# A Nanobody Against an NfeD-like Domain

The surface covered by this nanobody was a largely hydrophobic patch of β-strand and adjoining loop on an NfeD-like C-terminal domain-containing protein from Mycobacteriales. All structures and binding effects were computed rather than measured.

Target sequence: MTDPVQGLTGTISTPIRGAGALGEVLVAIRGGTELYIARATEPIEVGATVLIVAVHPGRIVDVVPWIPLTSE

Starting nanobody sequence: QVQLQESGGGLVQAGGSLRLSCAASGHKGRILAMGWFRQAPGKEREFVGAILLVVDRTSYADSVKDRFTISRDNAKNTVYLEMNNLKPEDTAVYYCAASNRAYRTLSSERLFQYWGQGTQVTVSS

Co-folded model of the target and the binder:
Amino acid sequence: MTDPVQGLTGTISTPIRGAGALGEVLVAIRGGTELYIARATEPIEVGATVLIVAVHPGRIVDVVPWIPLTSE
Amino acid sequence: QVQLQESGGGLVQAGGSLRLSCAASGHKGRILAMGWFRQAPGKEREFVGAILLVVDRTSYADSVKDRFTISRDNAKNTVYLEMNNLKPEDTAVYYCAASNRAYRTLSSERLFQYWGQGTQVTVSS
Repeated sequence: MTDPVQGLTGTISTPIRGAGALGEVLVAIRGGTELYIARATEPIEVGATVLIVAVHPGRIVDVVPWIPLTSE
Repeated sequence: QVQLQESGGGLVQAGGSLRLSCAASGHKGRILAMGWFRQAPGKEREFVGAILLVVDRTSYADSVKDRFTISRDNAKNTVYLEMNNLKPEDTAVYYCAASNRAYRTLSSERLFQYWGQGTQVTVSS
């Protein structure tokens, strides 16, 4: 079964210190907010918006920065 | 290093169809988006369309919307540009591009780090 969190965005709540390190991401899903364990290939600070690119057992997700373009 | 290989260009009559392919190779875990750009003689390179691979979200330039479709096949990091109802003004060198970042909007060439060599599409009237 496909986890509905893949492809959603979330907000980092515990920073990821570097590649392979674990942090935490809050995801708005199922009408609420759920916490997932987050890992990435680069450091990501608290408050950053991320895109969930993969889901693993144990509520672990792979994330990448979800990068806004500044308005003109 | 990511390498991009376009194929499928050629000569086609107006109203015709053509499918371009772009295969990405190398460290594929670094490719989050792929896009198509084109450059007609004497003009600046312009955005055609892009796909954010993890969610299959596509976007297109207004000039090609409803005529061009970006898709991917079962293999990751391979995308297609299906061009229908081609017009002489679609004549250009078409470039495949790839990004290792997930931008919210992928419509500027500066957001793409990897580029193919281009393939010529010529639409005769």

Numbering ran sequentially along each chain, without an antibody scheme. The target's strands presented Gly7, Leu51, Ile52, Val53, Val64 and Pro65, and its loop presented Trp66, Ile67, Pro68 and Leu69. Each mutant was made from, and compared with, the best design so far, called the parent sequence.

## CDR3 and CDR2 along the target loop

For the p.Arg104Trp mutant, the predicted strength of binding persisted, and the parent sequence was kept. Both CDR3 residues lay against target Trp66, Ile67 and Pro68 and formed a main-chain hydrogen bond with Ile67. Tryptophan added a hydrogen bond to the Trp66 backbone, but binder Arg57 lost contact with Trp66, so gain and loss may have cancelled.

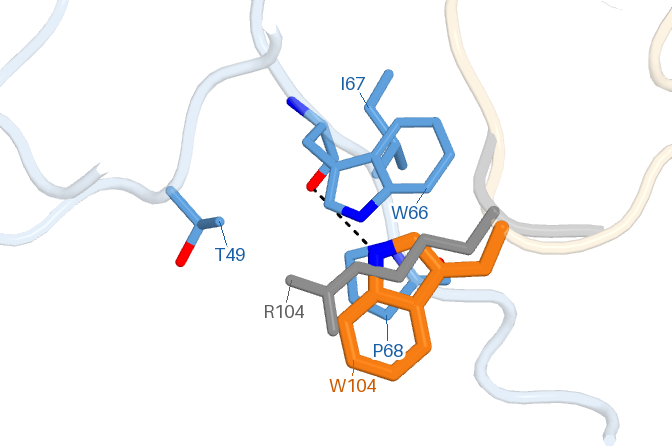
The p.Arg104Trp site, with the old side chain in gray, the new one in orange, and target Thr49, Trp66, Ile67 and Pro68 in blue. Here and below, any dashes link polar atoms that lie close in one sampled model; a bond that most other predictions lack is treated as absent in the text.

The substitution p.Ser108Pro sent predicted affinity sharply down. Binder Ser108 had no stable contact with the target, yet the mutant could not be placed reliably. Proline restricts the backbone and lacks an amide hydrogen, so it may have distorted CDR3.

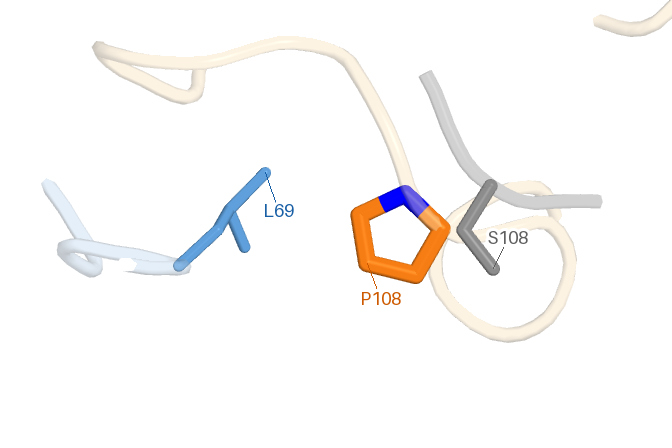
The p.Ser108Pro substitution, shown with target Leu69.

Introducing p.Arg57Tyr into CDR2 lowered the computed affinity. Arginine had rested against target Trp66, whereas tyrosine found no lasting partner, and a new contact between binder Leu52 and target Leu51 did not compensate. A flexible, cationic side chain probably met the indole ring more easily than a rigid phenol could.

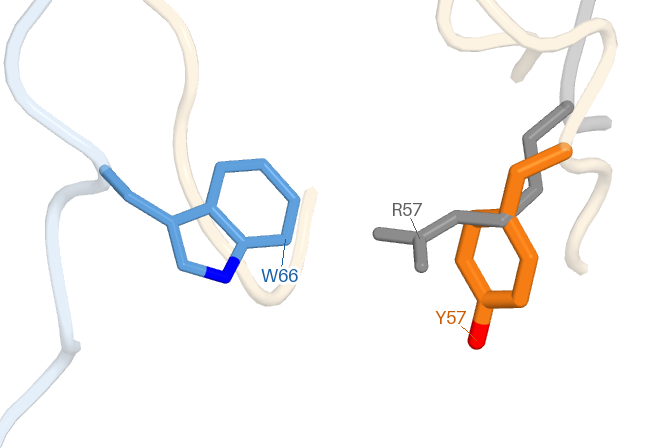
The p.Arg57Tyr substitution, shown with target Trp66.

## Contacts with target Val64 and Ile67

The binder with p.Leu32Val was predicted to fall far short of the parent sequence. Leucine in CDR1 had packed against target Val64, but with valine no dependable binding arrangement emerged. Both side chains are hydrophobic, which suggested that the shorter valine lacked the necessary reach.

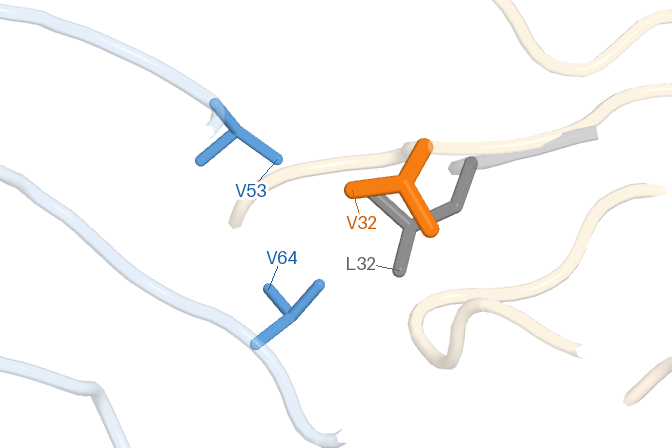
The p.Leu32Val site with target Val53 and Val64.

With p.Tyr103Gln in place, modelled engagement of the target was far worse than with the parent sequence. The CDR3 tyrosine had covered target Ile67 and Leu69, while the mutant's position on the target was uncertain. Polar glutamine was presumably a poor replacement for a broad ring against these aliphatic residues.

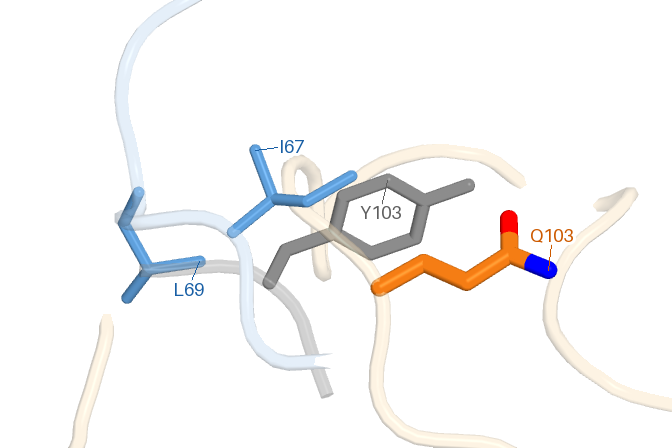
The p.Tyr103Gln site with target Ile67 and Leu69.

Relative to the parent sequence, p.Ala33Gly and p.Arg104Gln together made a better predicted binder, and both were carried forward. Binder position 33, in CDR1, had no persistent target contact before or after. Gln104 preserved arginine's packing on target Trp66, Ile67 and Pro68 and its main-chain bond to Ile67, while binder Thr105 lost contact with target Leu69. The contacts did not explain the gain, and neither substitution could be credited alone.

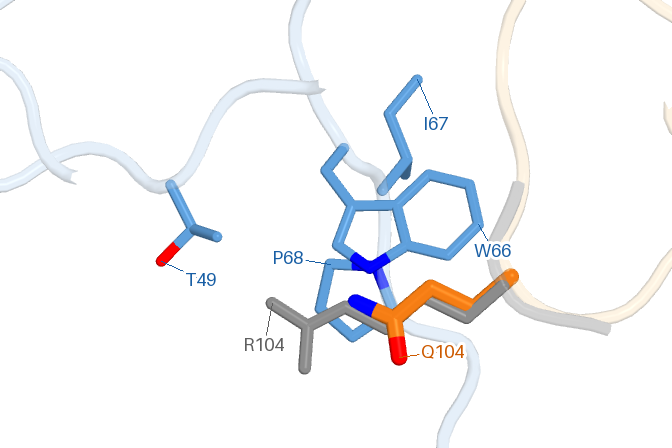
The p.Arg104Gln substitution with target Thr49, Trp66, Ile67 and Pro68.

## CDR3 around target Leu69

For the p.Leu111Val mutant, the predicted strength of binding grew, and valine joined the parent sequence. Leucine had packed against target Leu69, which valine only grazed. Elsewhere, binder Arg57 gained a hydrogen bond to the backbone of target Gly7, while binder Arg30 lost the packing on target Val53 and salt bridge to Asp62 that it had made in the parent. The benefit may therefore have come from a shift in how the whole nanobody sat.

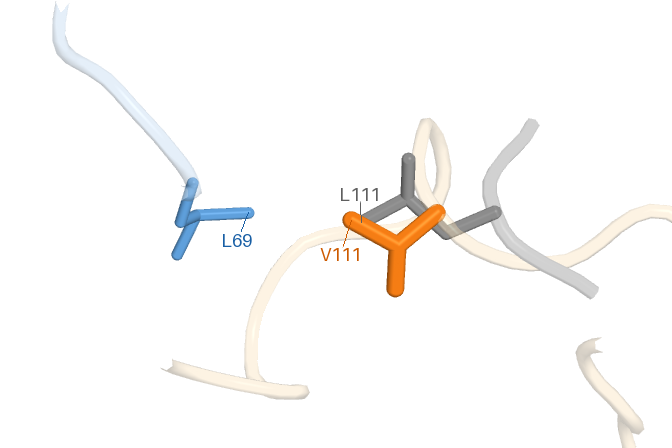
A close-up of p.Leu111Val with target Leu69.

The pair p.Tyr103Phe and p.Thr105Val brought predicted affinity down. In this parent, binder Tyr103 touched target Ile67 and binder Thr105 again touched target Leu69, and the replacements kept both contacts. Each substitution removed a hydroxyl group that might have supported the loop or its solvation, but their effects could not be separated.

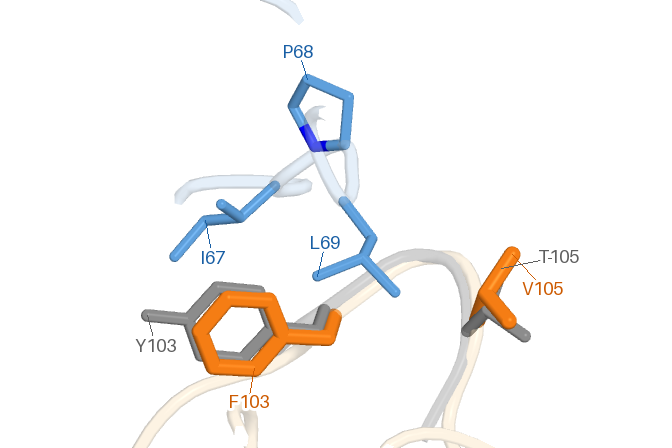
The p.Tyr103Phe and p.Thr105Val substitutions with target Ile67, Pro68 and Leu69.

## The target strands and neighbouring Trp66

Introducing p.Val55Ile into CDR2 left the computed affinity about the same, so valine was retained. Both residues lay against target Gly7 and Leu51. The site apparently accommodated one more carbon without offering it a new partner.

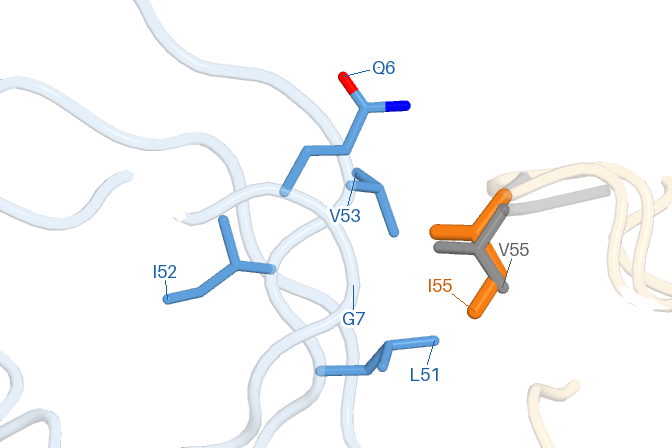
The p.Val55Ile site with target Gln6, Gly7, Leu51, Ile52 and Val53.

The binder with p.Val54Gln and p.Ala102Phe was predicted to underperform the parent sequence by a wide margin. Binder Val54 had contacted target Val53, and binder Ala102 had sat against target Trp66 while forming a main-chain hydrogen bond with Ile67. The mutant yielded no trustworthy complex. A polar amide on a hydrophobic patch, a bulky ring where the backbones met, or both could have been responsible.

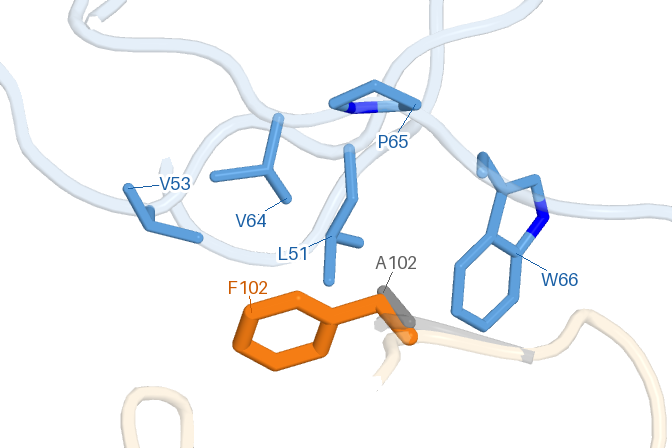
The p.Ala102Phe substitution with target Leu51, Val53, Val64, Pro65 and Trp66.

With p.Ala102Ser in place, the target was predicted to be engaged less well than by the parent sequence. The packing on target Trp66 and the main-chain bond to Ile67 both survived. The likely cost was partial burial of a hydroxyl group, which gives up water on entering a nonpolar site.

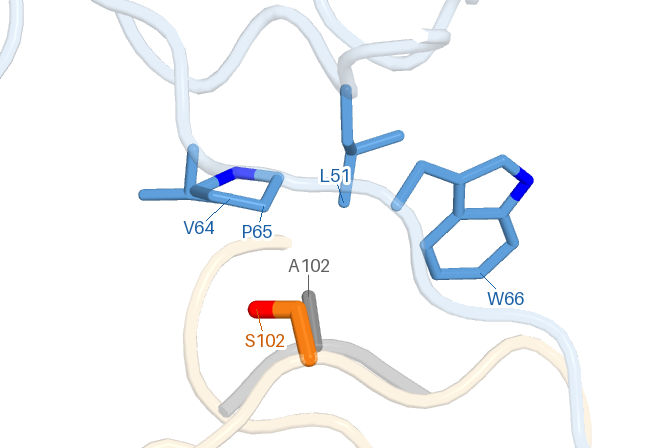
The p.Ala102Ser substitution with target Leu51, Val64, Pro65 and Trp66.

Relative to the parent sequence, p.Val55Tyr made a poorer predicted binder. Tyrosine kept the contact with target Gly7 but lost target Leu51, which binder Val54 picked up. Binder Arg57 also lost its hydrogen bond to the Gly7 backbone. Since isoleucine had been tolerated here, the larger ring probably crowded CDR2 out of position.

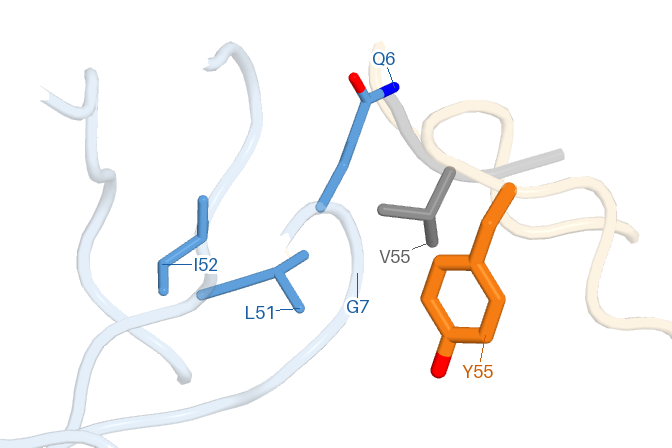
The p.Val55Tyr site with target Gln6, Gly7, Leu51 and Ile52.

## The edge and centre of the CDR3 contact

For the p.Ser108Val mutant, the predicted strength of binding held steady, and serine was kept. Serine only brushed target Leu69 in this parent, whereas valine packed against it, to no evident benefit. Tolerance of valine supported the inference that proline had acted through the backbone.

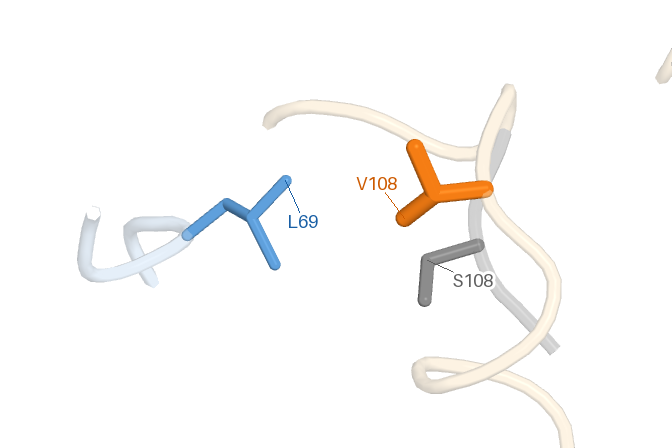
A close-up of p.Ser108Val with target Leu69.

The substitution p.Ser107Ile moved predicted affinity down. Neither residue made a consistent target contact, so the interface offered no direct explanation. A bulky, β-branched side chain may have disfavoured the bound shape of CDR3.

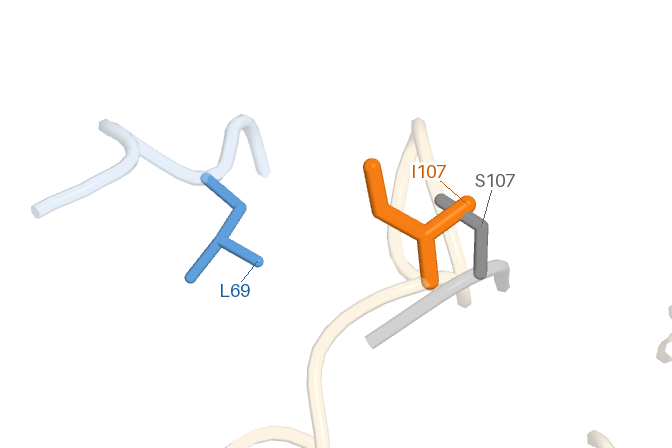
A close-up of p.Ser107Ile with target Leu69.

Introducing p.Tyr103Ser into the binder greatly lowered its computed affinity. Tyrosine had leaned on target Ile67, and the serine mutant had no well-defined placement. Together with the glutamine result, this pointed to a need for a large ring at binder position 103.

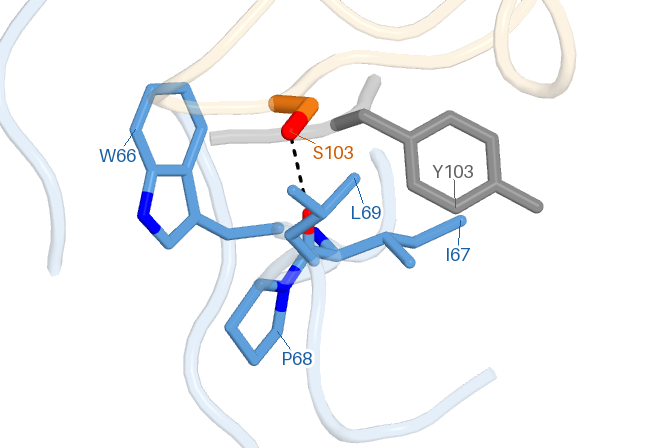
The p.Tyr103Ser site with target Trp66, Ile67, Pro68 and Leu69.

## CDR1 over target Val64

The binder with p.Leu32Phe was predicted to outbind the parent sequence, and the substitution was adopted. Leucine made only glancing contact with target Val64 in this parent, whereas phenylalanine packed against it. The order of valine, leucine and phenylalanine, from worst to best, suggested that a larger hydrophobic side chain bridged this gap better.

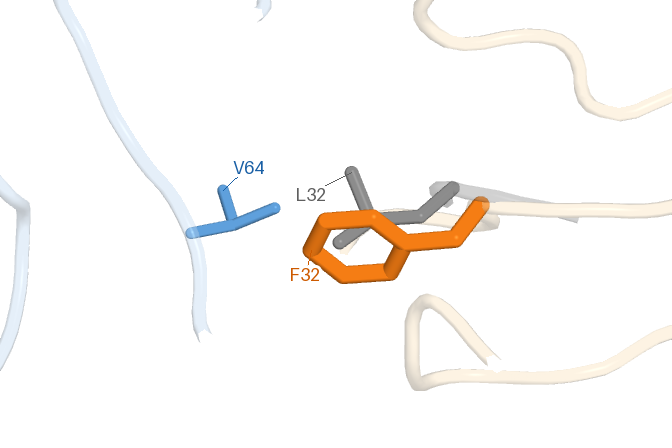
A close-up of p.Leu32Phe with target Val64.

## The whole interface

The best design carried p.Leu32Phe, p.Ala33Gly, p.Arg104Gln and p.Leu111Val. It was predicted to bind far better than the starting nanobody, although confidence in its modelled interface was moderate.

Final nanobody sequence: QVQLQESGGGLVQAGGSLRLSCAASGHKGRIFGMGWFRQAPGKEREFVGAILLVVDRTSYADSVKDRFTISRDNAKNTVYLEMNNLKPEDTAVYYCAASNRAYQTLSSERVFQYWGQGTQVTVSS

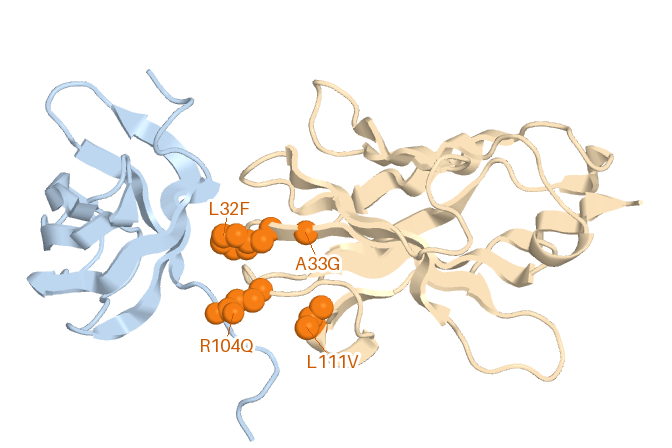
The final complex, with the target in pale blue, the binder in pale orange, and side chains that differ from the start as orange spheres.

Along the target loop, the predictions favoured a CDR3 whose positions 102 and 104 formed main-chain hydrogen bonds with target Ile67. Binder position 102 was best small and nonpolar, and 103 aromatic, with tyrosine the best-supported choice. Position 104 accepted several long or large side chains, and glutamine was tested only alongside Gly33. Near target Leu69, valine was preferred to leucine at binder position 111.

Over the strands, the predictions favoured a large hydrophobic residue at binder position 32, valine or isoleucine at 55, and arginine over tyrosine at 57. Binder Leu52 and Val54 completed the nonpolar cover on target Trp66 and Val53. The changes to avoid in the binder were shortening residue 32, placing tyrosine at 55, adding polarity at 102 and removing the ring at 103. Isoleucine at 107 and proline at 108 were also disfavoured, even though the serines they replaced made no stable contact with the target.